# Fitting a helical minibinder to a BFN domain-containing protein

A tryptophan sat on one strand of our target, a BFN domain-containing protein, offering its broad ring to a binder. Nearby strands carried valines, a leucine and a tyrosine, with arginines at their margins, and loops and a helical stretch completed the site.

The target sequence: MREVDVVGVRVEMPSSQPIVLLREVGGERYLPIWIGAAEASAIAFAQQGMEPPRPLTHDLFAETIRTLGHTLSQVRIVNLTDGVFEAILVFDDKTEISARPSDSIALALRTGTPLFCTEEILAEAGIPVPDSENDEAEEVEEEEEVERFREFLDHVSPEDFDKS

We began with this 89-residue minibinder: HSEEEELRARIRYLERQAARLFARAQKLLRSFYARGEEPSEAQRSAYNFMQIYGFITEERMKEAPTDEDIIRLLERLVEAQEHLLRRIQ

Predicted structure:
């Protein structure tokens, strides 16, 4: 497992499909995940520390966990199957719940829960951004890796298949 | 021009070049939709990767300690954009 941080959320035009971008802690790899608009907003609110007039679903979820006397210990991004990422919520009592990465990230940000990703996913879907001063050799290899990764991105799908 | 002025001029030039390359990709994708067509999955992926790489570059520039490091990041971005644009066209 590699620890990751949430870099941010961005909406692209013309596709209008939001992306959450994660960064490997202590490393150079970035993981993009296409998500739904409502979940993108939930992540953005959490990052900015904004409190909406009414609790969002993820705020209620966090409150429910706490009120029931449990703690979300970890969020793990563990599978990429047929282009769809899966996350696991891991609780203090070792309970594991499968969830979408977007919901899990939104929840983790509200609860201060660390995020992790498997090495396999970072190797397959991660974008390496080296900062070496040996630019000539590394530039050639980077271009080839960019090409390979672009081909991989052709096969990933938004986590929300039953929506837009 | 001082050395600092030349580095900043280089940065502005690269930022404009990156903006132009991205705008060309956007215009190309829009032309498909304007004709009632859809870009290929490979073309959509190349465009999405340009957006992601731009996003990463912007975030890394915030942490860059020097103008030379910013220039290096922007040069890599422009090079990647040129490569990907050829695949969208």

Its second helix lay across the site, while its third met a run of charged target residues. Each variant was made from the best design so far, which we will call the working design, and compared with it. All structures and verdicts on binding were computed, not measured.

## Ala42→Arg

Let us start on the binder's second helix, where Ala42 only grazed the target's Arg150 and Asp154. With arginine there, predicted binding was about the same, and alanine stayed. The binder shifted on the target, but the long new side chain found no lasting partner, which may be why it added nothing.

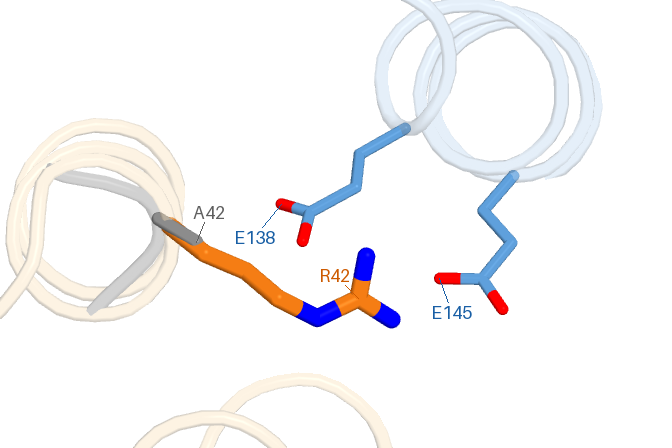
Ala42→Arg near the target's Glu138 and Glu145, with the old binder overlaid on the new pose, the old side chain gray, the new one orange and target residues blue. In every panel, a dashed line is a polar contact in that particular model; the text goes by what most predictions agree on, which may be fewer bonds.

## Arg60→Glu

Farther along that helix, Arg60 rested against the target's Tyr30 and Val129 and hydrogen-bonded to the Val129 backbone. Reversing its charge with glutamate was expected to hurt, and the change was dropped. The binder could no longer be placed reliably, so we can only infer that it missed arginine's reach and hydrogen-bond donors.

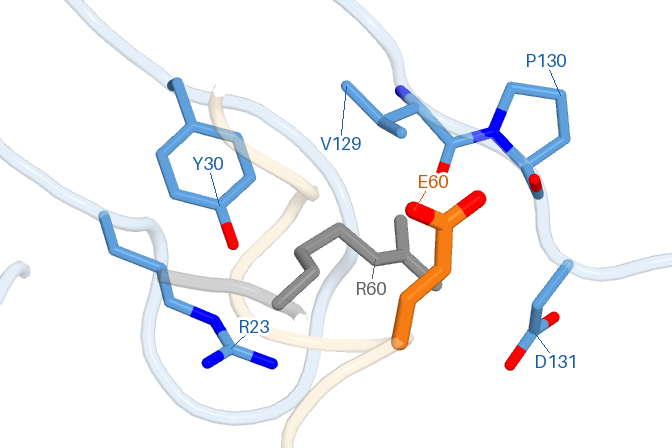
Arg60→Glu, overlaid on the earlier pose, with the target's Arg23, Tyr30, Val129 and Asp131.

## Arg60→Met

Methionine offered a long, uncharged replacement for the same arginine beside the target's Tyr30 and Val129. This variant was a poorer predicted binder, so Arg60 remained. Its pose was also uncertain. Since a neutral residue fell short too, the likely loss was arginine's charged, hydrogen-bonding tip.

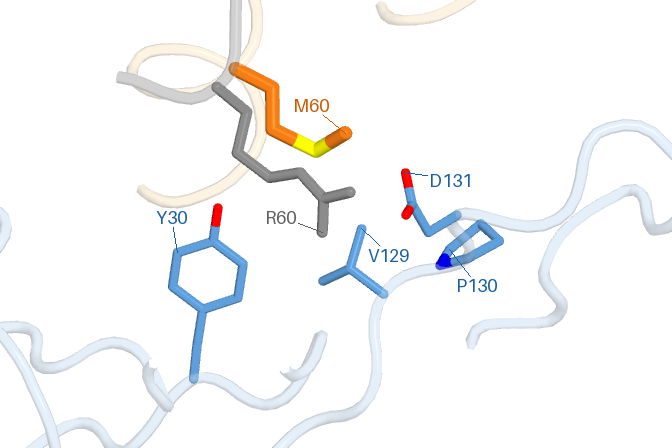
Arg60→Met beside the target's Tyr30, Val129, Pro130 and Asp131.

## Phe55→Lys

Now consider the binder's Phe55, whose ring covered the target strand from Val7 through Arg10 and touched Leu21. With lysine in its place, the design was predicted to bind far more weakly, and the change was discarded. No dependable pose emerged. A flexible, charged chain was presumably a poor cover for this largely nonpolar patch, especially beside the positive Arg10.

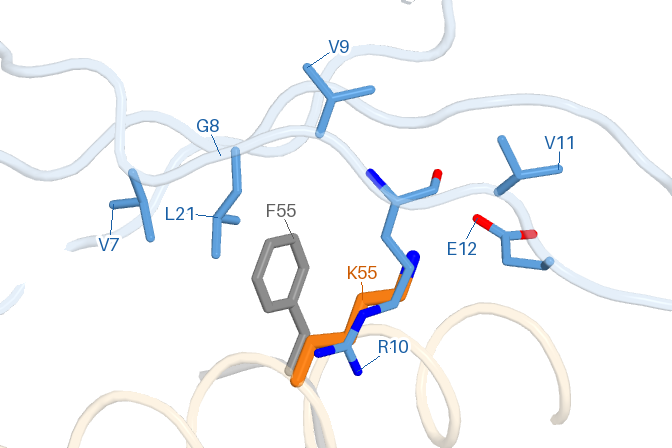
Phe55→Lys, overlaid on the earlier pose, with the target's Val7 through Glu12 and Leu21.

## Ile56→Asp

Next door, the binder's Ile56 nestled among the target's Leu21, Tyr30 and Ile127. Aspartate made a much poorer predicted binder, leaving the starting sequence as our working design. The complex had no trustworthy arrangement to inspect, but burying a charge among such greasy neighbors would cost it its water with little in return.

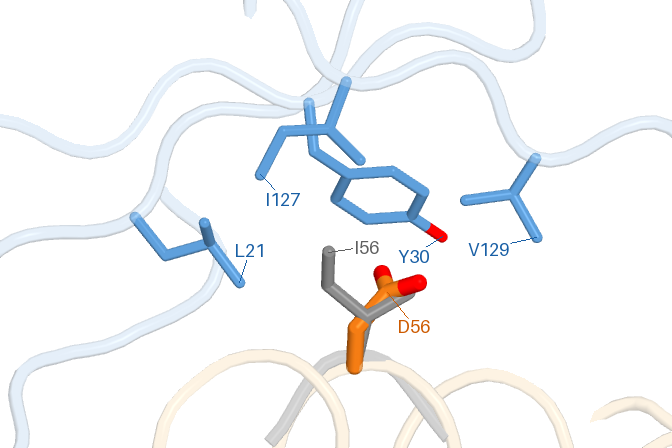
Ile56→Asp, overlaid on the earlier pose, among the target's Leu21, Tyr30, Ile127 and Val129.

## Phe55→Trp

Back at binder position 55, tryptophan replaced the phenylalanine lying over the target's Val7, Gly8, Val9, Arg10 and Leu21. The variant was predicted to bind far more tightly and became the working design.

Tryptophan touched those very same residues. Nearby, the binder's Glu59 gained contact with the target's Tyr30, while binder Ile56 lost contact with Leu21. Why such a difference? Glycine has no side chain, so Gly8 probably left a flat stretch of strand that the larger ring covered more fully.

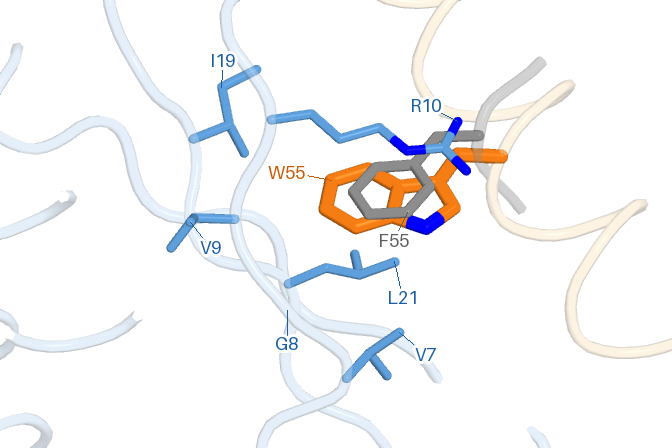
Phe55→Trp with the target's Val7 through Arg10, Ile19 and Leu21.

## His83→Arg

On the binder's third helix, His83 hydrogen-bonded to the target's Glu147. Changing it to arginine was expected neither to help nor to hurt, and histidine was kept. You might have pictured a salt bridge, but the arginine merely brushed the target's Val146. Small gains and losses elsewhere may have balanced out.

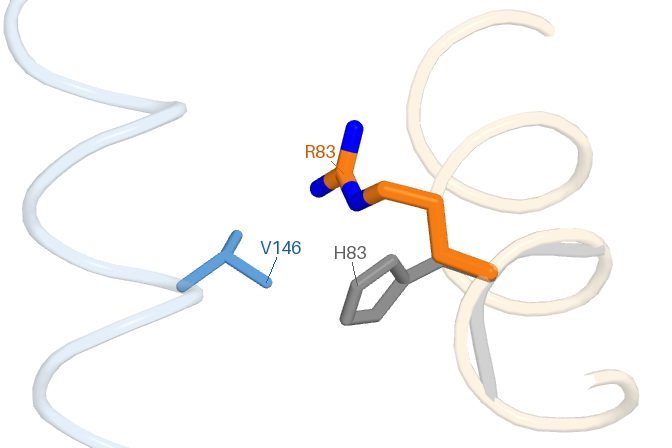
His83→Arg near the target's Val146, with the old binder overlaid on the new pose.

## Tyr47→Asp

The binder's Tyr47 leaned on Met13 and Pro14 in a target loop and hydrogen-bonded to the Met13 backbone. Weaker binding was predicted when it became aspartate, so tyrosine stayed. Aspartate made no consistent contact with the target. Although the binder's Gln26 picked up a hydrogen bond to the same backbone, that apparently could not make up for losing the ring.

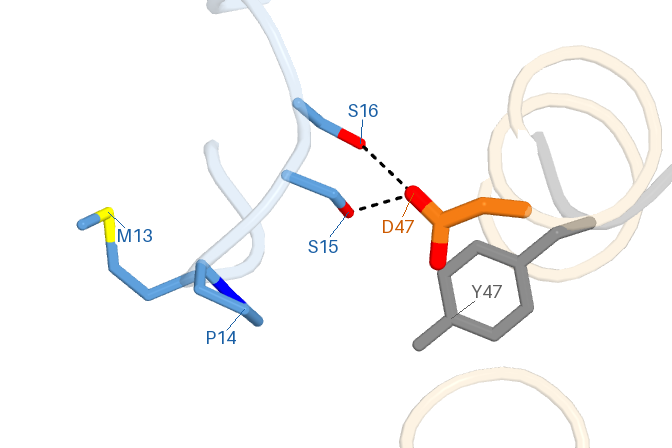
Tyr47→Asp beside the target's Met13, Pro14, Ser15 and Ser16.

## Glu58→Asp

Glu58 of the binder formed a salt bridge with the target's Arg10. Aspartate, the same charge on a shorter arm, gave a comparable predicted binder and was not adopted. It scarcely reached Arg10, which suggests that the full salt bridge contributed little, as is common for charge pairs exposed to water.

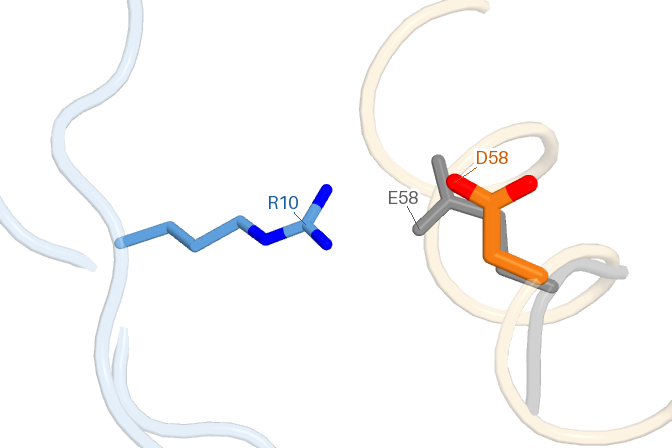
Glu58→Asp with the target's Arg10.

## Ser45→Phe

The binder's small Ser45 touched the target's Leu153 and hydrogen-bonded to both the backbone and side chain of Asp154. With phenylalanine there, the variant was predicted to bind about as tightly, and serine was retained. The ring gave up those bonds and settled against the target's Leu153 and Val156, seemingly an even trade of polar contact for nonpolar.

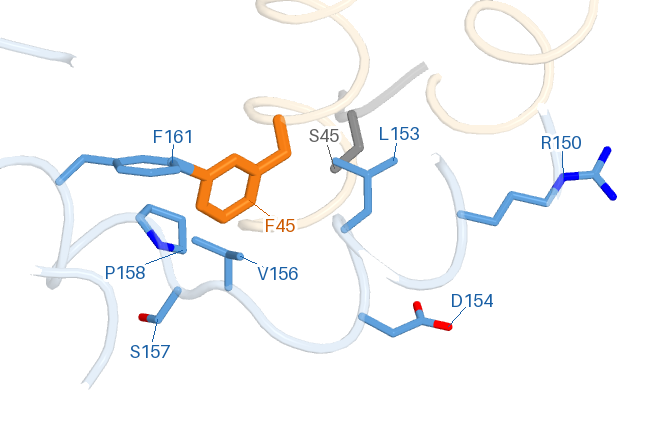
Ser45→Phe with target residues including Leu153, Asp154 and Val156.

## Ile56→Tyr

In the working design, Ile56 still touched the target's Tyr30 and Ile127. Swapping it for tyrosine was expected to hurt badly, so we leave that variant behind. Its placement on the target was unresolved. Taken with the aspartate result, this suggests a snug nonpolar space that accepted neither a charge nor a long, hydroxyl-tipped ring.

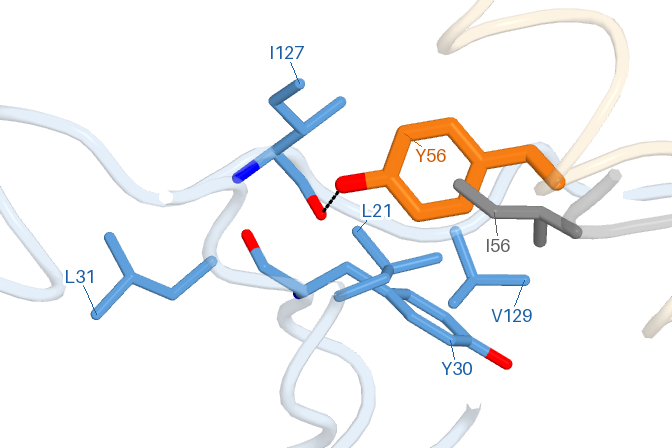
Ile56→Tyr among the target's Leu21, Tyr30, Leu31, Ile127 and Val129.

## Phe49→Leu

The binder's Phe49 contacted the target's Ile127 and, on the helical stretch, Val146, Phe149 and Leu153. Leucine here made a better predicted binder, and it joined Trp55 in the working design.

Leucine kept Phe149 and Leu153, let go of Ile127 and Val146, and reached the target's Arg150. Its binder neighbors adjusted too: Ser45 gained hydrogen bonds to Arg150, and Tyr53 came against Ile127. Perhaps the smaller side chain let this part of the helix seat more comfortably.

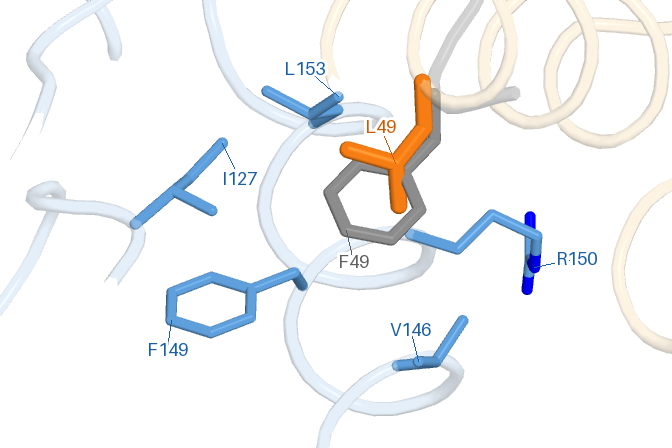
Phe49→Leu with the target's Ile127, Val146, Phe149, Arg150 and Leu153.

## Asn48→Gln

This brings us to the tryptophan we opened with, the target's Trp34, against which the binder's Asn48 rested. Lengthening asparagine to glutamine left predicted binding essentially unchanged, and Asn48 stayed. Glutamine still lay on Trp34, so either amide seemed able to serve.

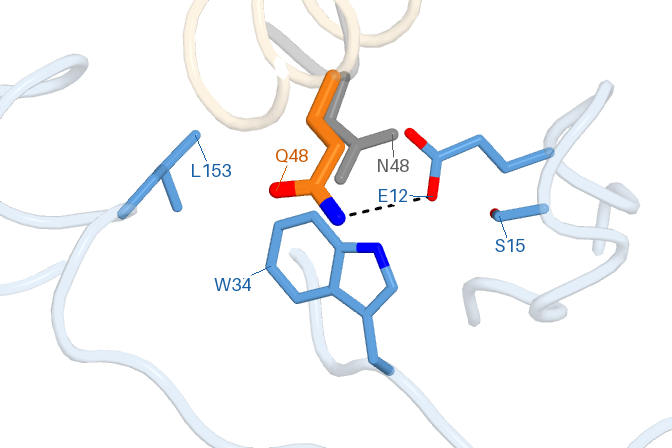
Asn48→Gln with the target's Glu12, Ser15, Trp34 and Leu153.

## Tyr53→Lys

By now the binder's Tyr53 sat against the target's Ile127 and Val146. The lysine variant was predicted to bind much more weakly and was set aside. It yielded no convincing pose. Most likely, it removed a broad packing surface and put a charge between nonpolar side chains.

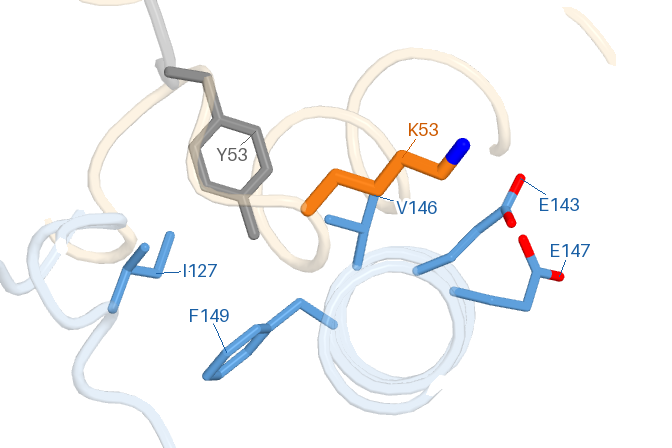
Tyr53→Lys, overlaid on the earlier pose, with target residues including Ile127, Val146 and Phe149.

## Gly54→Ala

The binder's Gly54 had no persistent contact with the target, and it was changed to alanine. That was expected to hurt, so glycine remained. Alanine did not engage the target either. Elsewhere, the target's Glu12 exchanged the binder's Phe22 for Asn48 as a partner, but the contacts do not clearly explain the result.

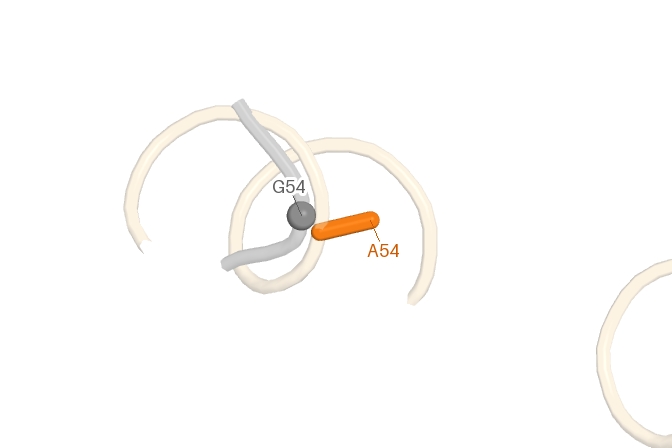
Gly54→Ala, with no target residue near enough to draw.

## The design with Phe55→Trp and Phe49→Leu

The best design overall carried these two changes and was a far better predicted binder than the start.

Its sequence: HSEEEELRARIRYLERQAARLFARAQKLLRSFYARGEEPSEAQRSAYNLMQIYGWITEERMKEAPTDEDIIRLLERLVEAQEHLLRRIQ

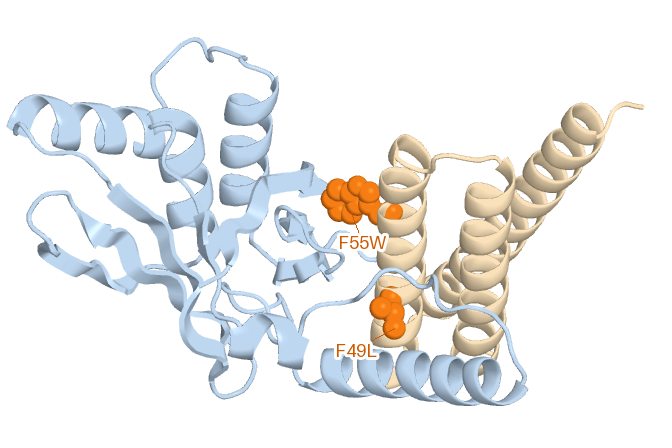
The whole final complex, with the target pale blue, the binder pale orange, and Leu49 and Trp55 as orange spheres.

So what did this target want? The predictions favored a closely fitted, largely nonpolar face on the binder's second helix. That meant a broad aromatic ring at position 55, over the target strand around Gly8, and a compact hydrophobic residue at 56, against the target's Tyr30 and Ile127. It meant leucine over phenylalanine at 49, tyrosine at 53 between the target's Ile127 and Val146, and tyrosine at 47 against the target's Pro14 loop. They also favored keeping the binder's Arg60 and, for less clear reasons, Gly54.

Binder positions 42, 45, 48, 58 and 83 each tolerated the one replacement tried, without gain. The things to avoid, by these predictions, were charges in place of the packing residues at 47, 53, 55 and 56, and a bulky ring at 56.